# Side-chain replacements in a nanobody against a cytochrome c domain protein

The target is a cytochrome c domain-containing protein from Methylophilaceae.

Target sequence: MNGAPKFQNNRDWASIIKEGKIHVIAEAYNGVRKMPAKGGKPDLTLEDFSGALIYMVNASGGNWSTPTEQEYIKIKNKLSKLSSKK

Starting nanobody, numbered sequentially along the chain: QVQLVESGGGLVQAGGSLRLSCAASGFTSPIFSRHWYRQAPGKEREWVAAIIVPTGITHYADSVKGRFTISRDNAKNTVYLQMNSLKPEDTAVYYCNVEALFPSATFTEYWGQGTQVTVSA

A model of the two together, with the target as the first chain:
């Protein structure tokens, strides 16, 4: 509770958790990268982004582990499809 | 009502120091990252520093590395930018920025109104 911003409640996060780790990480990472680039802001690595997102999900009722190598392959494949979708 | 309120700007001589604050309130979605940007007259807005809230990891633009430090006080929902060894080139309006995560796994940016920093030669 102290040290991190309070999340609304576990119901708001339940739909995110239900969508699954691979889907949510890919969609969220792609969404951050599509925000307009401003003044040289660097992108996070997928690994650093995933760790931060999983921390937030687990603080809000999830039980996601760090992605395995195989899971990262699936995430990267989804990201490739999302990036080419224009 | 989402609010980001910057404070701590002012006039300072080159070589001096200032500490900026950005208090956040009214967020109903989790804050993923906090950033500082700056914009000098006639220039594009420039990213300065970031803190990734869940992990505490910090990042800096090359132009400010070693001189500026971003930090946080989670109890006050506030981030700070300690600016040391200030140069006239640091003169700008400084904006704080929040990226917040929504339940649809999407992010939205929020911006403060800015605080002026003027560094005299």
């Amino acid at each position: 509770m102290n040290g991190a911003p309070k999340f609304q409640n576990n119901r708001d996060w339940a739909s995110i958790i239900k969508e699954g780790k691979i889907h949510v990480i890919a969609e969220a990472y792609n969404g951050v990268r599509k925000m307009p680039a401003k003044g040289g802001k660097p992108d996070l690595t997928l690994e650093d982004f995933s760790g931060a997102l999983i921390y937030m999900v687990n603080a809000s009722g999830g039980n996601w582990s760090t992605p395995t190598e195989q899971e990262y392959i699936k995430i990267k494949n989804k990201l490739s499809k999302l990036s080419s979708k224009k | 009502q989402v609010q980001l309120v910057e404070s701590g700007g002012g006039l300072v001589q080159a070589g001096g120091s200032l500490r900026l604050s950005c208090a956040a309130s009214g967020f109903t979605s989790p804050i993923f990252s906090r950033h500082w940007y700056r914009q000098a007259p006639g220039k594009e807005r420039e990213w300065v520093a970031a803190i990734i809230v869940p992990t505490g990891i910090t990042h800096y633009a090359d132009s400010v590395k070693g001189r500026f430090t971003i930090s946080r006080d989670n109890a006050k929902n506030t981030v700070y930018l300690q600016m040391n060894s200030l140069k006239p080139e640091d003169t700008a309006v400084y904006y704080c920025n929040v990226e917040a995560l929504f339940p649809s796994a999407t992010f939205t940016e929020y911006w403060g109104q800015g605080t002026q920093v003027t560094v005299s030669a």

All structures and effects described here are computed predictions for the binding interface, not measurements.

## Round 1: Leu101Arg/Phe107Tyr

Leu101Arg/Phe107Tyr is predicted to diminish binding sharply. In the starting design, the first baseline, these CDR3 residues cover nonpolar target surface: Leu101 meets Trp13 and Met56, and Phe107 meets Ala28, Val32, Met35 and Phe49. The variant cannot be placed reliably. Burying a charge or a hydroxyl there may be costly.

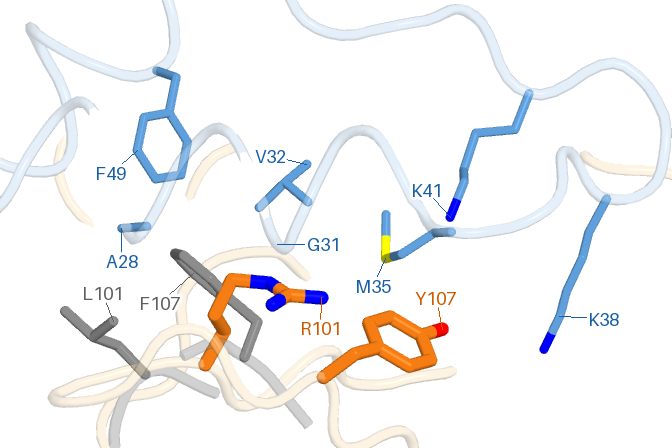
Phe107Tyr and Leu101Arg with target Ala28, Val32, Met35 and Phe49, showing old side chains in gray, new ones in orange and target residues in blue. Dashes in these pictures mark polar contacts in a single prediction; the text counts only contacts that most of the models share.

## Round 2: Pro30Asn/Phe32Trp/Phe107His

With Pro30Asn/Phe32Trp/Phe107His, the modelled interaction gets weaker. In CDR1, Pro30 lies against target Phe7, Trp13 and Met56, whereas Asn30 only grazes Met56. Trp32 keeps the target partners of Phe32 (Leu44, Phe49, Ala52 and Met56), but His107 loses Ala28 and Phe49, and the nanobody shifts. Reduced nonpolar coverage is a plausible cause.

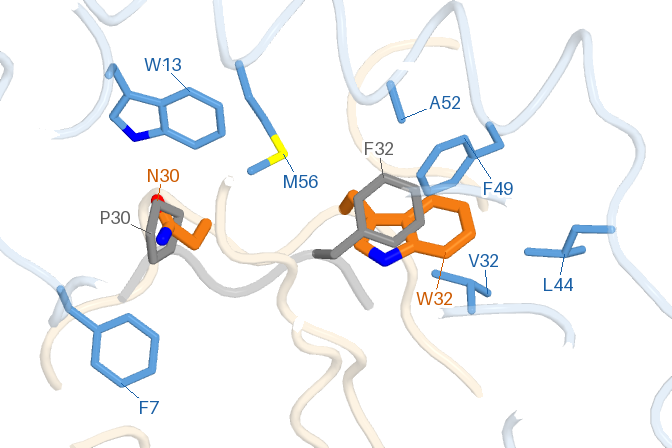
Phe32Trp and Pro30Asn with target Phe7, Trp13, Phe49 and Met56.

## Round 3: Phe32Trp/Glu109Gln

The Phe32Trp/Glu109Gln variant is less likely to bind, by the model. Baseline Glu109, in CDR3, touches target Met35 and forms a salt bridge with Lys38, which neutral glutamine cannot do. Tryptophan also needs more room than Phe32. No dependable complex emerges, so neither explanation can be checked.

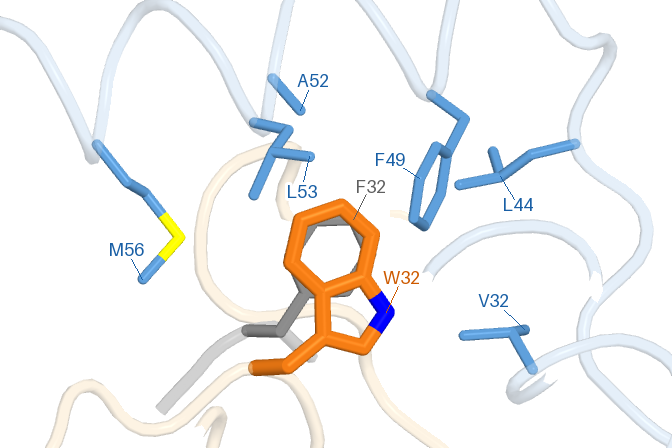
Phe32Trp with target Leu44, Phe49, Ala52 and Met56.

## Round 4: Thr28Arg/Pro30Ala/Phe107Ile

Thr28Arg/Pro30Ala/Phe107Ile weakens the modelled interaction. In CDR1, Thr28 rests against target Gln8, while Arg28 brings a positive charge close to target Lys6. Ala30 only brushes Trp13 and Met56, and Ile107 keeps Val32 and Met35 but misses Ala28 and Phe49. Both repulsion and lost packing may contribute.

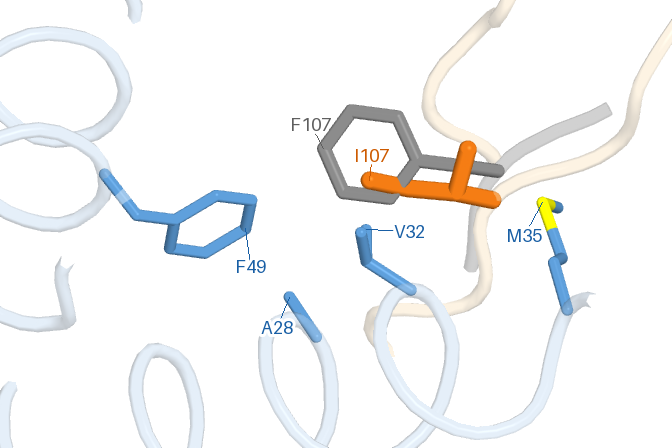
Phe107Ile with target Ala28, Val32, Met35 and Phe49.

## Round 5: Ala50Leu/Glu99Leu/Glu109Asp

Ala50Leu/Glu99Leu/Glu109Asp is predicted to boost binding and becomes the baseline. In CDR2, Leu50 reaches target Lys41, where alanine had no stable contact. In CDR3, Leu99 trades the glutamate's salt bridge with target Lys41 for nonpolar contact with Val32 and Met35, while Asp109 preserves the bridge to Lys38. The added packing seems to outweigh the lost ion pair, whose benefit water may already have offset.

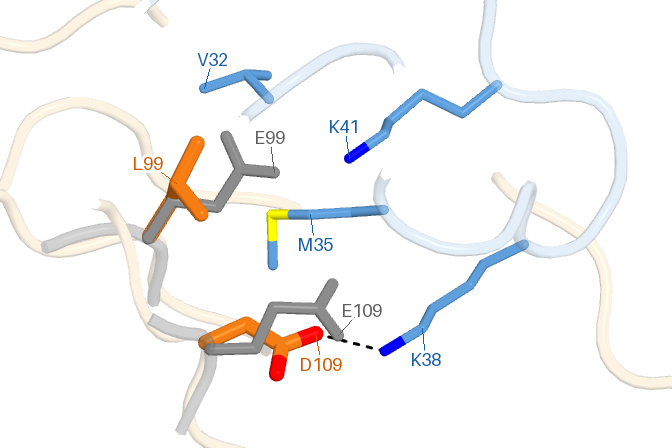
Glu109Asp and Glu99Leu with target Val32, Met35, Lys38 and Lys41.

## Round 6: Ser29Val/Ile52Thr

After Ser29Val/Ile52Thr, the modelled interaction is essentially unchanged, and the baseline stays. Position 29 in CDR1 only skims target Phe7 with either side chain. In CDR2, Thr52 touches target Leu44 just as Ile52 does, which suggests that isoleucine's extra nonpolar bulk adds little.

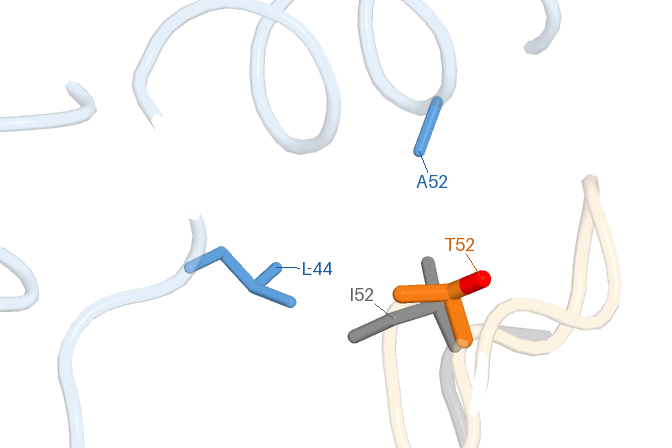
Ile52Thr with target Leu44 and Ala52.

## Round 7: Ile52Tyr/Pro54Val/Phe102Leu

The modelled interaction gets stronger with Ile52Tyr/Pro54Val/Phe102Leu, which is carried forward. Where Ile52 simply touched target Leu44, Tyr52 hydrogen-bonds to that residue's backbone and lays its ring against Asp48, Phe49 and Ala52. Val54, also in CDR2, keeps the proline's contacts with target Ala52, Tyr55 and Met56 but not Pro5. Position 102 in CDR3 remains peripheral. Tyrosine is the likeliest contributor, since it suits a helix surface beside an available backbone group, but it is not tested alone.

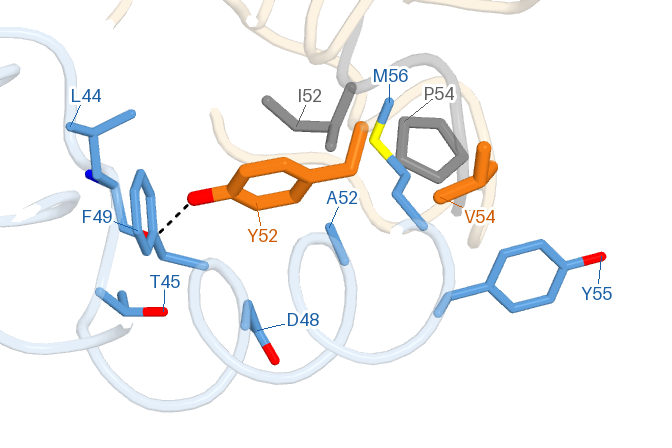
Pro54Val and Ile52Tyr with target Leu44, Asp48, Phe49, Ala52, Tyr55 and Met56.

## Round 8: Leu101Met/Leu102Pro

Leu101Met/Leu102Pro makes the nanobody more likely to bind, by the model, and gives the new baseline. Met101 meets the same target residues as leucine (Trp13, Leu53 and Met56), and Pro102 still only grazes Trp13. The neighboring binder residue Pro103 now settles against Trp13. Flexible methionine may fit better, or proline may steady the loop; the contacts do not decide between them.

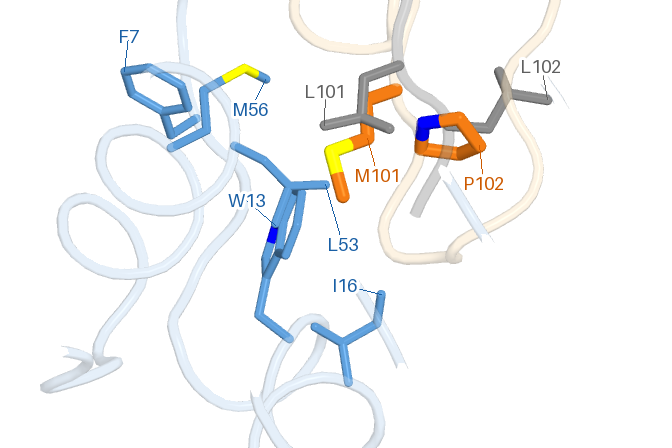
Leu101Met and Leu102Pro with target Trp13, Leu53 and Met56.

## Round 9: Phe32Leu/Pro102Lys/Ala105Pro

Predicted binding falls steeply with Phe32Leu/Pro102Lys/Ala105Pro. Leu32 retains target Phe49 and Ala52 but falls short of Leu53 and Met56. In CDR3, Lys102 hardly engages the target, and position 105 moves from target Ala28 to Val24. Binder Pro103 leaves Trp13, and Tyr52 loses its hydrogen bond. An underfilled interface and a reshaped loop could both be responsible.

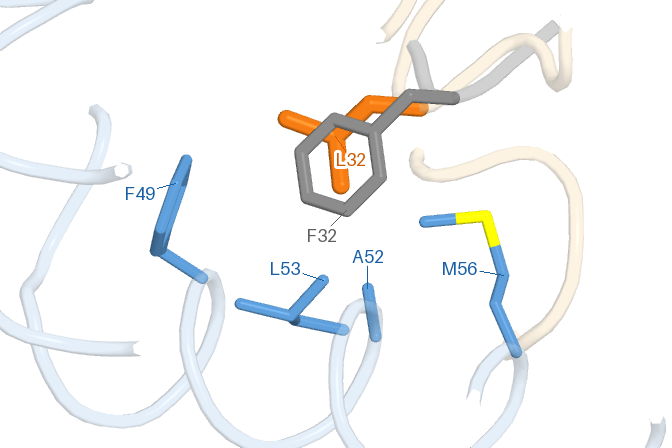
Phe32Leu with target Phe49, Ala52, Leu53 and Met56.

## Round 10: Leu50Pro/Val54Phe/Asp109Asn

Leu50Pro/Val54Phe/Asp109Asn leaves the modelled interaction much weaker. Leu50, which now lies against target Leu44, gives way to a proline with no lasting contact. Phe54 keeps target Tyr55 and Met56 but loses Ala52, and Asn109 loosens the contact with Met35. The Tyr52 hydrogen bond also disappears, perhaps because proline or the larger ring disturbs CDR2.

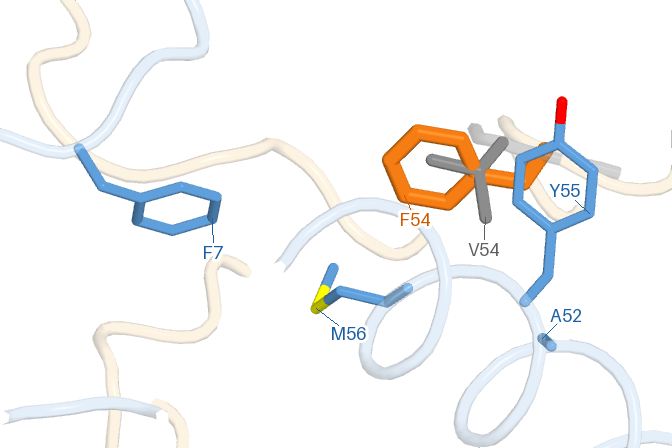
Val54Phe with target Ala52, Tyr55 and Met56.

## Round 11: Tyr52Ile/Pro102Arg/Ser104Gly

Tyr52Ile/Pro102Arg/Ser104Gly is predicted to diminish binding greatly. Ile52 touches target Leu44 but gives up the backbone hydrogen bond and the contacts with Asp48, Phe49 and Ala52. Arg102 finds no regular partner, and Gly104, like serine, only skims target Ile16. Losing tyrosine is the most visible change, although CDR3 may also be floppier.

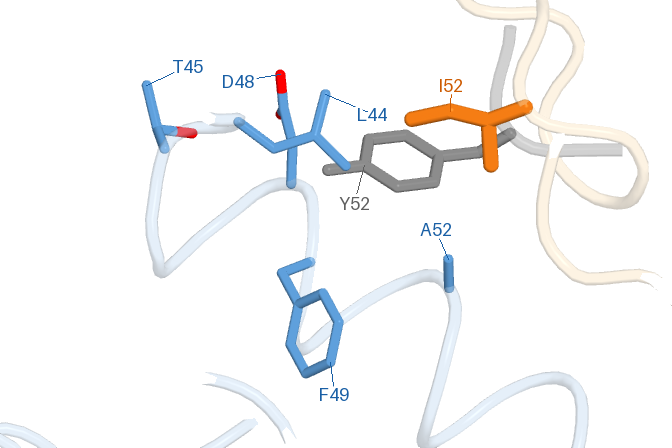
Tyr52Ile with target Leu44, Asp48, Phe49 and Ala52.

## Round 12: Tyr52Ile/Met101Leu

By the model, Tyr52Ile/Met101Leu is far less likely to bind. Both replacements restore starting residues. Ile52 again reaches only target Leu44, Leu101 merely brushes Trp13 and Leu53, and the nanobody shifts, pulling its framework Arg45 from target Lys38 and Gly40. Leu101 packed well alongside Tyr52 earlier, so its poor fit here may follow from the shift.

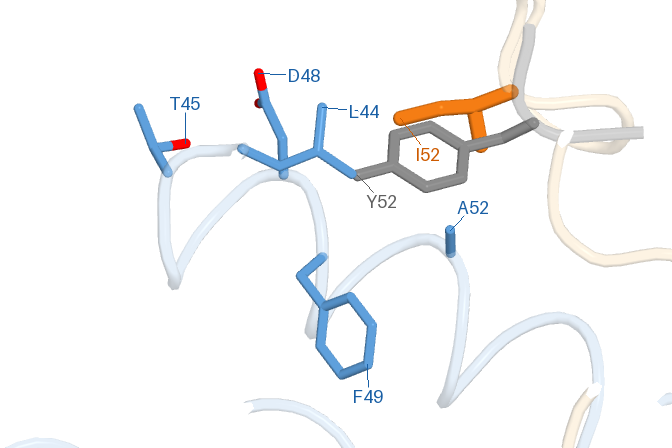
Tyr52Ile with target Leu44, Thr45, Asp48, Phe49 and Ala52.

## Round 13: Phe32Ile/Asp109Ser

With Phe32Ile/Asp109Ser, the modelled interaction gets considerably weaker. Ile32 keeps target Phe49, Ala52 and Met56 but loses Leu53, and Ser109 scarcely reaches Met35. Binder Tyr52 again loses its hydrogen bond. The same loss accompanied Leu32, suggesting that the Phe32 ring helps seat the tyrosine, although removing the charge at 109 may also matter.

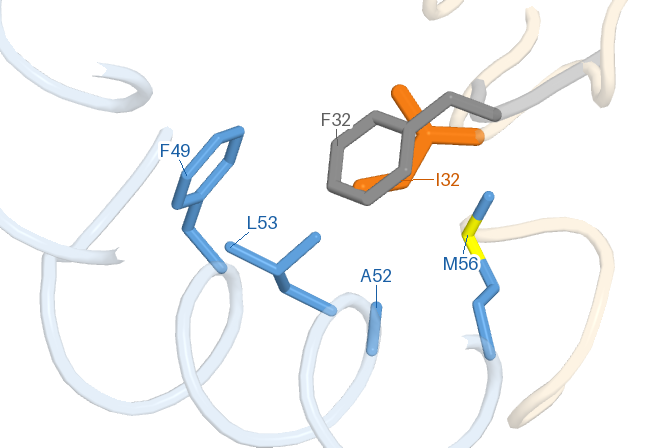
Phe32Ile with target Phe49, Ala52, Leu53 and Met56.

## Round 14: Met101Gln/Pro102Ile/Phe107Tyr

A large drop in predicted binding follows Met101Gln/Pro102Ile/Phe107Tyr. Polar Gln101 abandons target Trp13, Leu53 and Met56, and Ile102 only grazes Leu53. Tyr107 gains a hydrogen bond to the backbone of target Ala28 but leaves Phe49, while the Tyr52 hydrogen bond is lost. The new bond apparently cannot repay these losses.

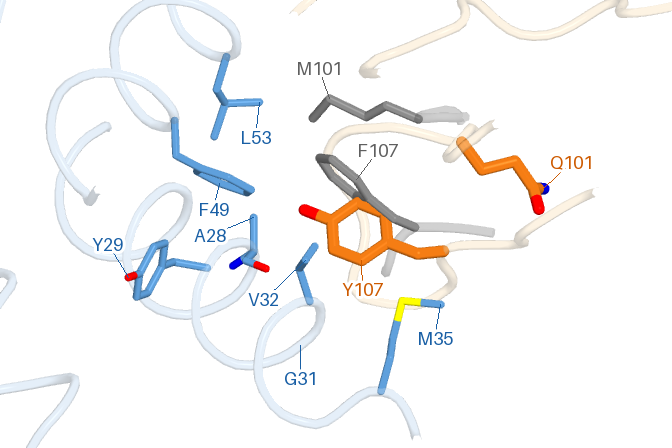
Phe107Tyr and Met101Gln with target Ala28, Val32, Met35, Phe49 and Leu53.

## Round 15: Tyr52Ile/Pro102Gly/Ala105Gly

Tyr52Ile/Pro102Gly/Ala105Gly greatly weakens the modelled interaction. Ile52 once more forfeits the hydrogen bond and helix contacts for a touch on target Leu44. Gly102 stays peripheral, and Gly105 loses the snug fit of alanine against target Ala28. Tyr52Ile has now accompanied steep declines with different partners, which points to the tyrosine's importance, though glycines may add a cost in flexibility.

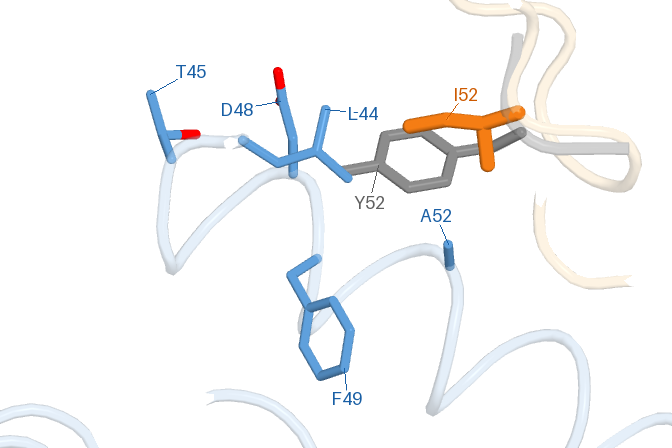
Tyr52Ile with target Leu44, Asp48, Phe49 and Ala52.

## Round 16: Leu50Phe/Tyr52Phe/Val54Arg

The Leu50Phe/Tyr52Phe/Val54Arg variant is much less likely to bind, by the model. Phe50 adds bulk where leucine met target Leu44, Phe52 lacks tyrosine's hydroxyl, and Arg54 puts a charge where valine met Ala52, Tyr55 and Met56. Any of these could hurt, but the predicted arrangement is too uncertain to tell.

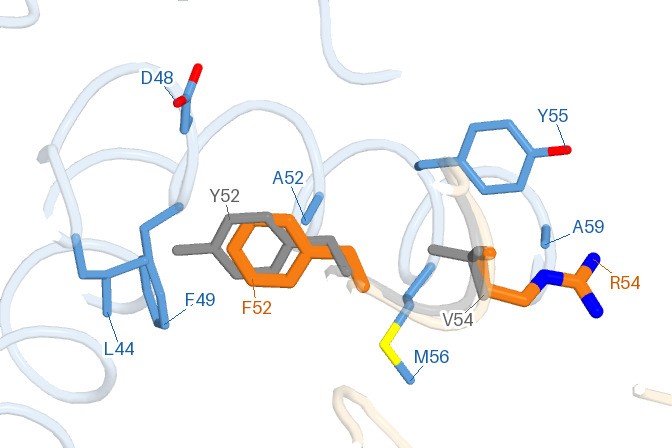
Tyr52Phe and Val54Arg with target Leu44, Phe49, Ala52, Tyr55 and Met56.

## Round 17: Ile31Thr/Pro103Ser/Thr108Ile

Ile31Thr/Pro103Ser/Thr108Ile is predicted to diminish binding. Binder positions 31 and 108 make only glancing contact, with target Met56 and Met35 respectively, both before and after. Pro103 rests against target Asp12 and Trp13, whereas Ser103 just brushes Ile16, and binder Met101 loses Met56. Proline probably offers both a stiff turn and a nonpolar face for the tryptophan.

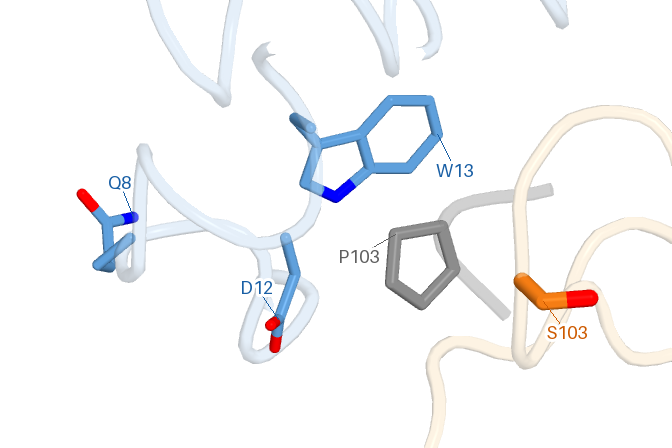
Pro103Ser with target Gln8, Asp12 and Trp13.

## Round 18: Tyr52Glu/Phe107Leu

The modelled interaction gets far weaker with Tyr52Glu/Phe107Leu. Glu52 replaces a ring that lay against target Asp48 with a like charge, and Leu107 offers less surface than phenylalanine did to Ala28, Val32 and Phe49. The model finds no trustworthy placement, so repulsion and lost packing remain inferences.

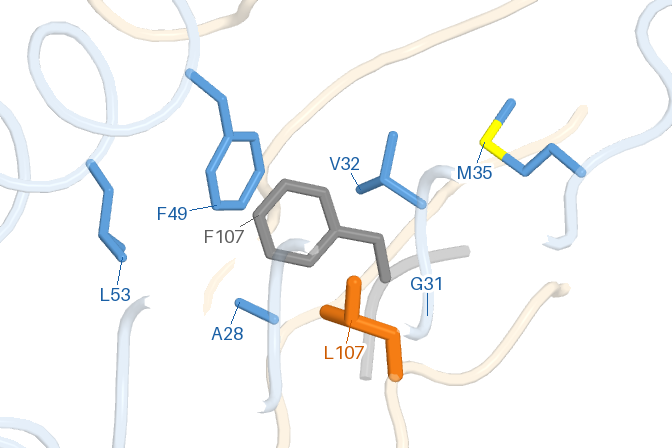
Phe107Leu with target Ala28, Val32, Met35 and Phe49.

## Round 19: Thr55Asn/Leu99Asp/Pro103Gly

Thr55Asn/Leu99Asp/Pro103Gly is predicted to diminish binding severely. In CDR2, Asn55 loosens threonine's contact with target Ala52. Asp99 hardly touches target Val32 and Met35, Gly103 leaves Trp13, and the Tyr52 hydrogen bond is lost. As with the original Glu99, an acid seems to serve this nonpolar patch less well than leucine.

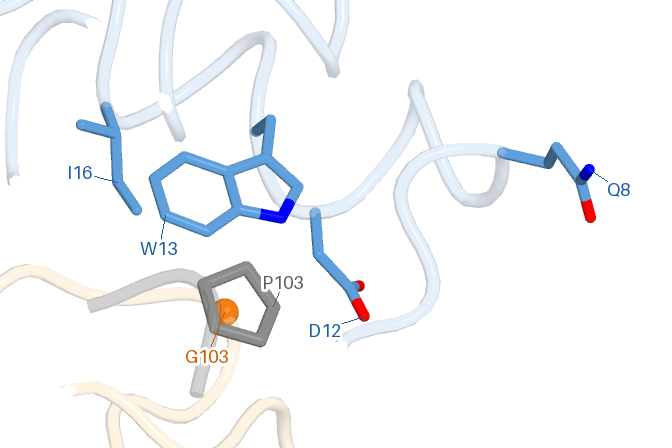
Pro103Gly with target Asp12, Trp13 and Ile16.

## The resulting design

The best design is the baseline from round 8, which carries Ala50Leu/Ile52Tyr/Pro54Val/Glu99Leu/Leu101Met/Phe102Pro/Glu109Asp. Its interface is modelled with confidence, and it is predicted to bind far more strongly than the starting nanobody.

Final sequence: QVQLVESGGGLVQAGGSLRLSCAASGFTSPIFSRHWYRQAPGKEREWVALIYVVTGITHYADSVKGRFTISRDNAKNTVYLQMNSLKPEDTAVYYCNVLAMPPSATFTDYWGQGTQVTVSA

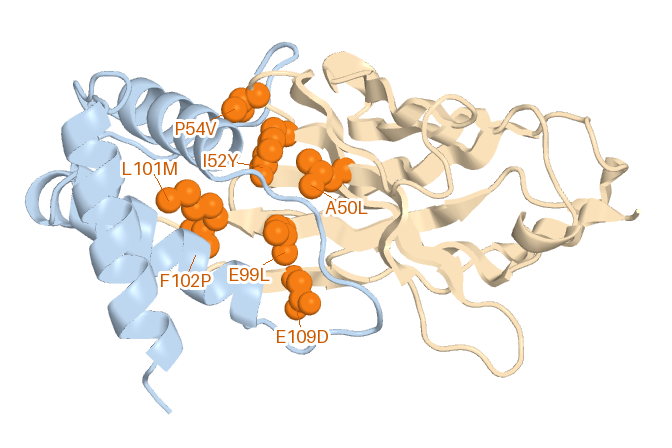
The whole final complex, with the target in pale blue, the binder in pale orange and side chains that differ from the start as orange spheres.

## What this target wants from a binder

The predictions favor close nonpolar coverage of the target helix bearing Phe49, Ala52, Leu53 and Met56, and of nearby Trp13, Ala28, Val32 and Met35. Because replacements came in groups, each positional preference is an inference.

Aromatic residues appear to carry the interface: phenylalanine at binder positions 32 and 107, and tyrosine at 52, where it combines packing with a hydrogen bond to the backbone of target Leu44. Around them, the model favors moderately sized nonpolar side chains, namely Leu50, Val54, Leu99 and Met101. Binder Pro30 covers target Phe7 and Met56, while Pro102 and Pro103 probably hold CDR3 against Trp13. The target loop from Lys38 to Asp43 is met largely by framework residues Arg45, Trp47 and Trp111. An acid at binder position 109 is retained, although its salt bridge is absent from the final model.

The predictions argue against charged or polar side chains at binder positions 99 and 101, bulky ones at 54, glycines in the tip of CDR3, and exchanging the aromatic anchors, even for similar residues. They also disfavor changes elsewhere that unseat Tyr52, since every variant that loses its hydrogen bond is predicted to bind far more weakly.